Minibinder variants against a Candidatus Pacearchaeota acyltransferase

The target was an acyltransferase from Candidatus Pacearchaeota, possibly a single domain of the enzyme.

Target sequence: MRNFPGNLGLWLRYHLLKKSFKKIGNNVLIWQGIRIKHIDKIEVGDNAQLGYDNHYQASGGLKIGKNTLIGPNVNIWTINHIYSQKNKPITEQGNEKKEVKIGDNCWITSMCFILPGASIPNGCVILPNSVVGVMKIPPNSVISGNPAKIICSRLSLGKFKKYDK

Starting binder, 76 residues: MTKDERAFKAALVDAFQDLMRTLARAGYSPEELEEAKDGTRRRYREILAPYDMADFEEVMREKGVDPEGFKRFLAQ

Structure prediction before any mutation:
Amino acid sequence: MRNFPGNLGLWLRYHLLKKSFKKIGNNVLIWQGIRIKHIDKIEVGDNAQLGYDNHYQASGGLKIGKNTLIGPNVNIWTINHIYSQKNKPITEQGNEKKEVKIGDNCWITSMCFILPGASIPNGCVILPNSVVGVMKIPPNSVISGNPAKIICSRLSLGKFKKYDK
Amino acid sequence: MTKDERAFKAALVDAFQDLMRTLARAGYSPEELEEAKDGTRRRYREILAPYDMADFEEVMREKGVDPEGFKRFLAQ
Repeated sequence: MRNFPGNLGLWLRYHLLKKSFKKIGNNVLIWQGIRIKHIDKIEVGDNAQLGYDNHYQASGGLKIGKNTLIGPNVNIWTINHIYSQKNKPITEQGNEKKEVKIGDNCWITSMCFILPGASIPNGCVILPNSVVGVMKIPPNSVISGNPAKIICSRLSLGKFKKYDK
Repeated sequence: MTKDERAFKAALVDAFQDLMRTLARAGYSPEELEEAKDGTRRRYREILAPYDMADFEEVMREKGVDPEGFKRFLAQ
């Protein structure tokens, strides 16, 4: 079921999983190979796409805006082990949960890792193989790197030059 | 090329190099490796579609990346 390909697989995954989400919109594409933990803490907006072979660890909460495209092999984590208490083993320090928020009309491309507490506003493009943590990001940013940096405004990349006339 | 367009293409070249190094080191099965490569091809084709490849190749050469090898990778 999870790996069933094609339009039938998309239909099956959406309809079998939709009631398990905290909130899910219409026309959401759930591609094959996706692993989800704590699906009941995930909200997904209309027309979003959850790409192939993604891993969502959503115990801290996850919001994905409408029209957002999440590419393949993306990891979104909302939990970390606490390690800062020097007088305790890491395994005894518990976990920190921080919600991840991804806005509307974002494109998170291949192989990205989204860390707990990341807040990606509307209209952002995250370039391949980026690691995005807690950082201040303007809307419509192009973001890349490990650690991620703001590269430029998406609006400056020629696409909108057609509308200046 | 504008300054932002150059920065964007430079970031794409950096991301590609980092990804290829990661795939070379990670001990993936042949199937896993081909799946990751296929995903990368699709994303780079989509991202680069509106741009002149010659400009992207210029940035690649500046960073020491073989443009012909990259074009072969995309064509697969």

The site consisted largely of target loops, which carried Y52, D53, P72, W107, T109 to M111, L127 to N129 and K161. Strand residues such as V142, I151 and C152 also contributed, as did the helical S156, L157, F160 and K162.

All structures and outcomes were computed rather than measured, with each effect inferred by comparing how well the predicted interfaces scored. Every step was made from, and compared with, the best design so far, called the reference. The first reference was the starting binder, which could not be placed reliably on the target.

Step 1 was D18I, which exchanged an acid in the binder's first helix for a branched hydrophobic side chain. With the starting pose uncertain, D18 had no assignable partners. Predicted affinity decreased. The variant's placement was also unreliable, so contacts could not explain the loss, and the replacement was dropped.

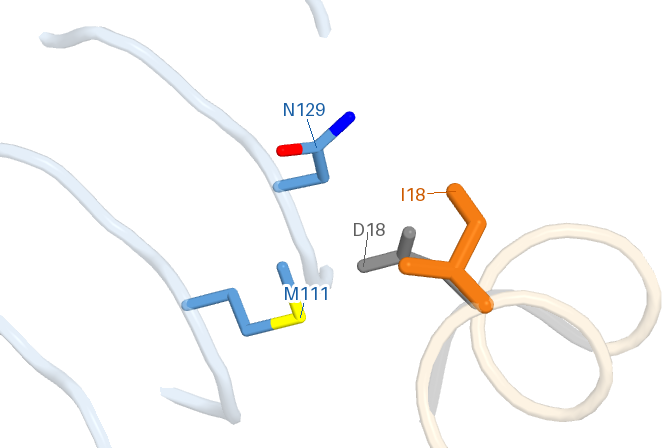
D18I near target M111 and N129, with the old binder laid onto the new pose, the old side chain in gray, the new one in orange and target residues in blue. Throughout, dashed lines are the polar contacts of just the one model drawn; the text goes by what most predictions agree on, which may be fewer bonds.

Step 2, T22A, removed a hydroxyl and a methyl group from another first-helix residue whose contacts were unknown. The variant ranked worse and was not kept. Alanine generally suits a helix better than threonine does, which hinted that the lost groups mattered, but there was no dependable pose in which to check this.

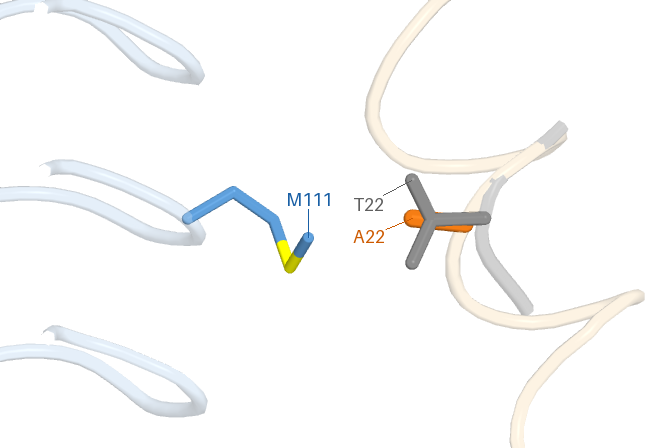
T22A beside target M111, with the old binder laid onto the new pose.

Step 3 returned to binder D18 with D18F, putting an aromatic ring in place of the carboxylate. This was predicted to impair binding, and the pose remained unresolved. Together with the isoleucine result, it suggested that a hydrophobic side chain did not suit the position.

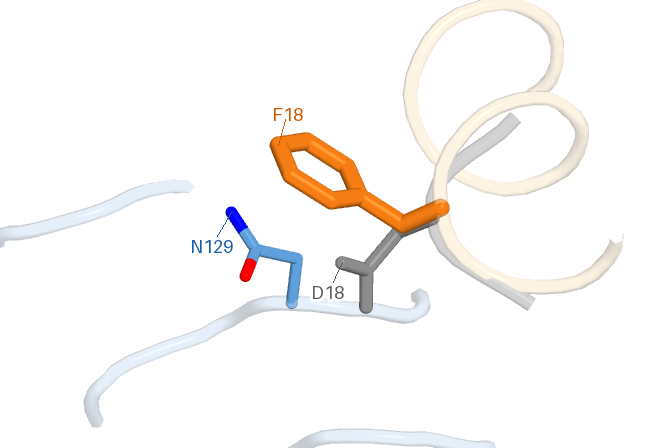
D18F beside target N129, with the old binder superposed on the new pose.

Step 4 was D4N+F8Y, which neutralized an acid and added a ring hydroxyl early in the binder's first helix. Neither original residue had defined contacts. Predicted affinity was lower, and both were restored. The variant had no trustworthy placement, and the effects of the two replacements could not be separated.

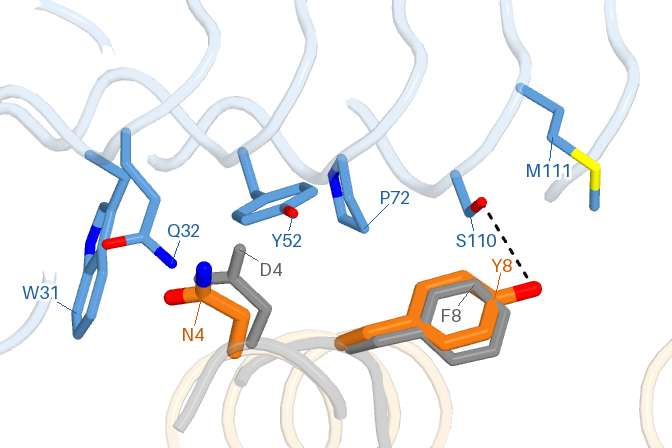
D4N+F8Y with target W31, Q32, Y52, P72, S110 and M111, the old binder laid onto the new pose.

Step 5, L12F+A15G, enlarged one side chain in the same helix and removed another, again at positions without known partners. The pair was predicted to be deleterious and was discarded. No clear binding mode emerged. Glycine might have loosened the helix, or phenylalanine might have been too bulky, but neither was tested alone.

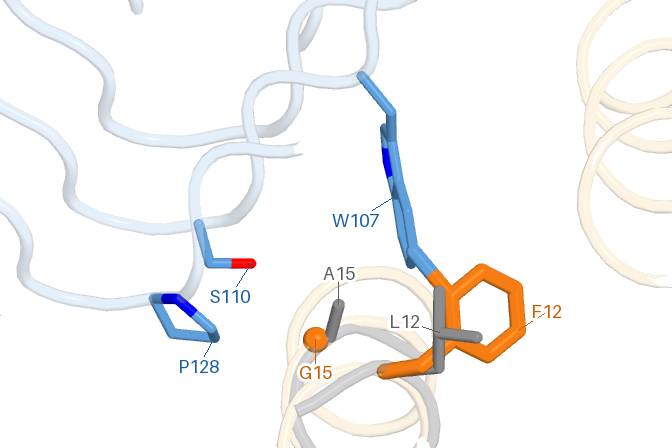
L12F+A15G with target W107, S110 and P128, the old binder superposed on the new pose.

In step 6, D18P substituted proline for the still unplaced binder aspartate. It ranked worse, leaving the reference unchanged. The complex was too uncertain to interpret, although proline lacks the backbone amide hydrogen needed within a helix and may have distorted this one.

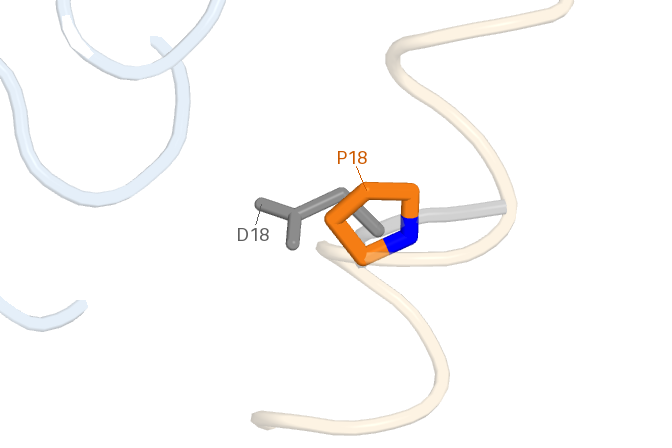
D18P with the old binder laid onto the new pose and no target residue close enough to draw.

Step 7 moved to the binder's second helix with I47Y, trading an isoleucine of undetermined contacts for a larger aromatic residue. Predicted affinity was about the same, and isoleucine stayed. Since neither design had a settled pose, the tie said little about how tyrosine would fit a formed interface.

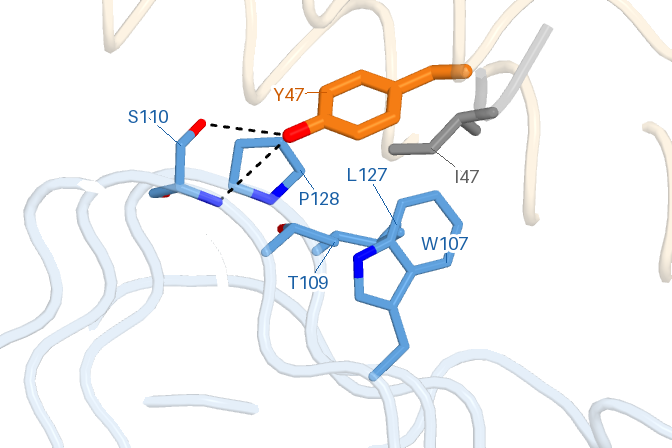
I47Y among target W107, T109, S110, L127 and P128.

Step 8, E35R, reversed a charge near the beginning of the second helix, where the glutamate had no identifiable partner. Predicted affinity increased greatly, and the variant became the reference. The binder now adopted a well-defined pose, in which R35 lay against target D53 and formed a salt bridge with it. A glutamate there would probably have been repelled by that aspartate, so turning repulsion into attraction may have anchored the helix.

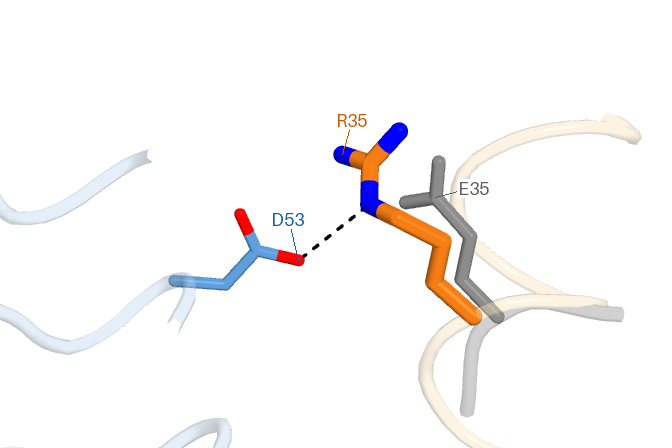
E35R next to target D53.

Step 9 was I47R. In the new reference, binder I47 rested against target W107 and P128. The replacement was predicted to impair binding and was not retained. Arginine kept contact with W107 and reached target Y163, but left P128. Binder R43 also lost target T109, and binder E46 lost W107. In the first helix, A15 gained target P128, while D18 and T22 engaged target N129, apparently without making up the difference. A long, charged side chain seemed a poorer match for the nonpolar tryptophan and proline rings.

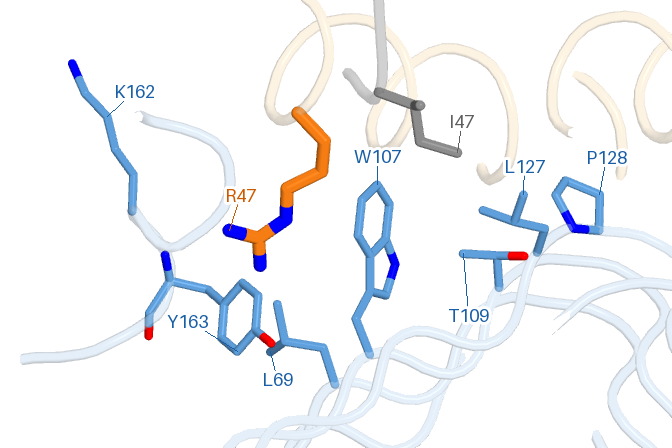
I47R with surrounding target residues, including W107, T109, P128 and Y163.

Step 10 combined replacements in both helices, E5N+I47V. Binder E5 had leaned on target L157, and I47 on target W107 and P128. Predicted affinity was far lower, so the reference stood. With both side chains shortened, the binder could no longer be positioned with confidence. Weaker packing at both sites was a possible cause, but this step alone could not apportion the loss.

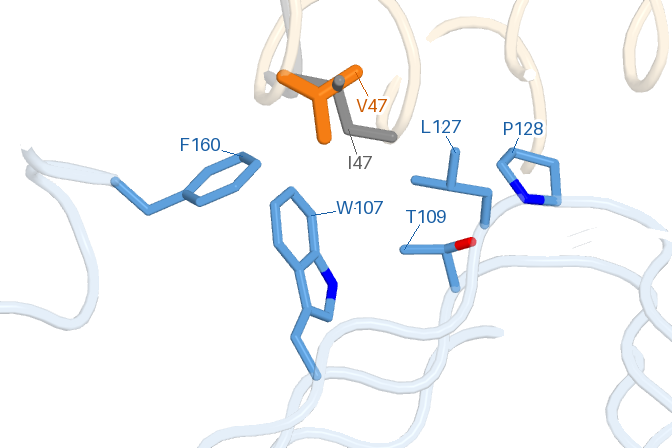
I47V with target W107, T109, L127, P128 and F160, the variant laid onto the earlier design's pose.

Step 11 made I47V alone, trimming one carbon from the side chain that touched target W107 and P128. It ranked worse and was set aside, though a defined pose survived. Valine still met W107 but no longer P128, while binder Y28 and Y51 picked up target M111 and F160, respectively. As with arginine, the decline accompanied the loss of P128, suggesting that spanning both rings mattered. The steeper fall in step 10 implied that E5N had added a cost, at least alongside valine.

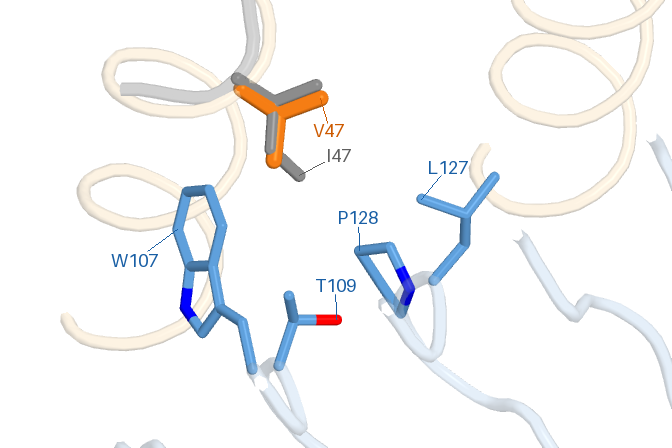
I47V among target W107, T109, L127 and P128.

Step 12 was L19T, which put a smaller, polar residue in place of a first-helix leucine that sat against target M111. This was predicted to improve binding substantially, and it joined E35R in the reference. The threonine itself only grazed target M111, P128 and N129. Nearby, however, binder A15 settled onto P128, and binder D18 met N129, forming a hydrogen bond that involved the backbone. The bulkier leucine had probably held the helix away from this loop, so the benefit seemed to come through neighboring residues.

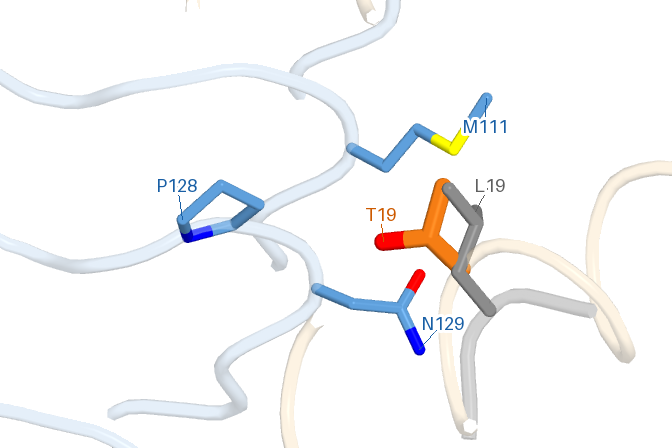
L19T near target M111, P128 and N129.

Step 13 introduced E5Y+D18E in the first helix. In the reference at that point, binder E5 only brushed target L157, and D18 had its contact and backbone hydrogen bond with target N129. Predicted affinity was higher, and both replacements were carried forward. Y5 packed against target L157 and F160, a plausible nonpolar seat for an aromatic ring. E18 stayed against N129 without the hydrogen bond, while binder T19 gained one to that residue. Binder T40 also gained a hydrogen bond to target S110 and contact with M111, although binder F8 lost target V142. Either replacement, or both, could have produced the gain.

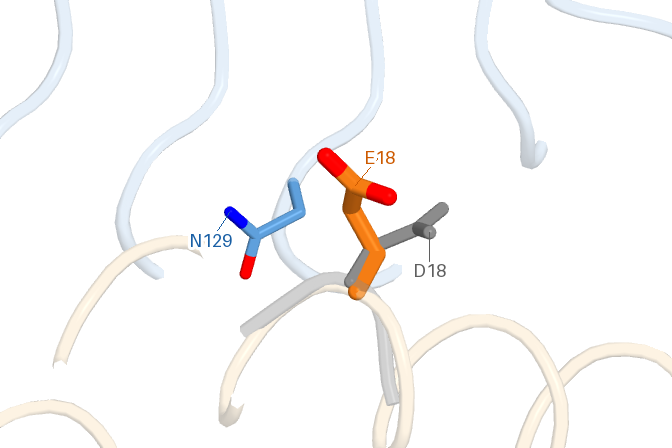
D18E beside target N129.

Step 14, E46D, shortened an acidic side chain in the binder's second helix that lay against target W107. The change was predicted to be roughly neutral, and glutamate was retained. Aspartate still reached W107, suggesting that this contact did not need the extra length.

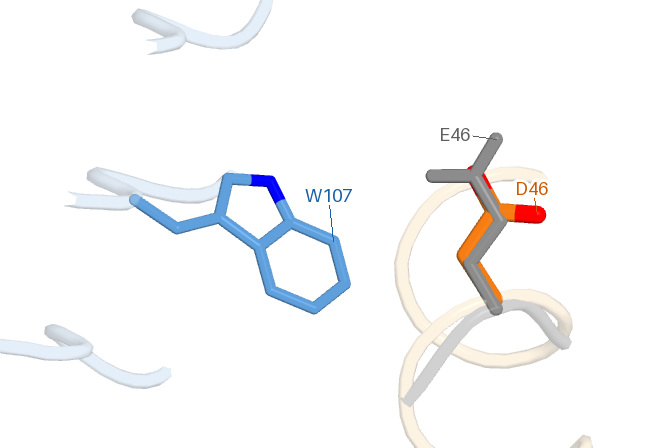
E46D beside target W107.

Step 15 was P50W, in the binder loop after the second helix. The proline touched target K161 and shared a backbone-to-backbone hydrogen bond with target K162. Predicted affinity decreased, and proline was kept. Tryptophan preserved both interactions and added target Y163, but binder I47 lost target T109, and binder A49 lost its backbone hydrogen bond to K162. The rigid proline may have held the end of the helix in a shape that served those neighbors.

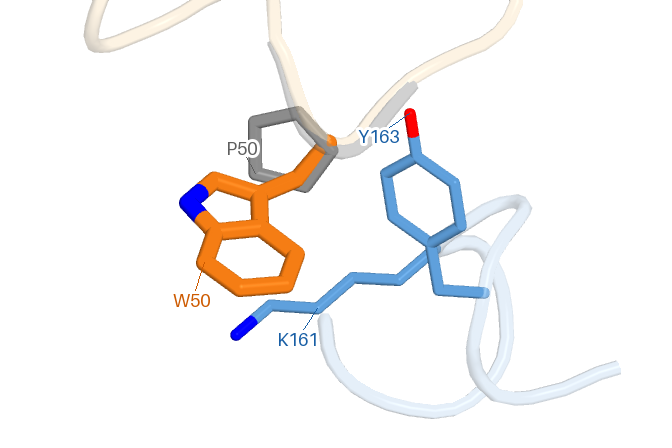
P50W near target K161 and Y163.

The best design overall was the one from step 13, E5Y+D18E+L19T+E35R relative to the start. It ranked far better than the starting binder and had a confidently predicted interface.

Final sequence: MTKDYRAFKAALVDAFQETMRTLARAGYSPEELERAKDGTRRRYREILAPYDMADFEEVMREKGVDPEGFKRFLAQ

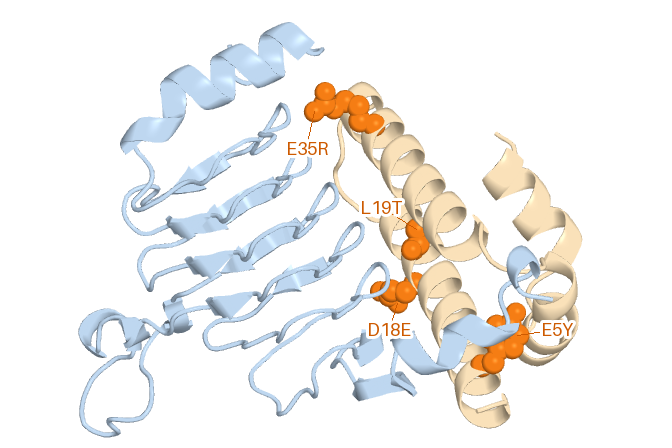
The whole final complex, with the target in pale blue, the binder in pale orange and side chains that differ from the start as orange spheres.

Taken together, the predictions favored a binder that laid two helices across the site. The clearest preferences were arginine at binder position 35, opposite target D53, and the smaller threonine over leucine at position 19, beside target P128 and N129. Isoleucine suited position 47, where it spanned target W107 and P128. Tyrosine at 5, against target L157 and F160, and glutamate at 18, against N129, were favored as a pair. Proline was preferred to tryptophan at 50, and either acid served at 46. The modelled interface also drew on binder F8 and L12 against target L127, binder T22 and L23 against target M111, and binder R43 against target P72, T109 and S110, though of these only T22 was varied alone.

The predictions disfavored an acid facing target D53, valine or arginine at binder position 47, and especially valine there combined with asparagine at 5. Hydrophobic residues or proline at 18 and alanine at 22 also ranked worse, on the weaker evidence of uncertain poses. Across the series, predicted affinity tended to depend as much on how a replacement let its neighbors sit as on the contacts it made itself.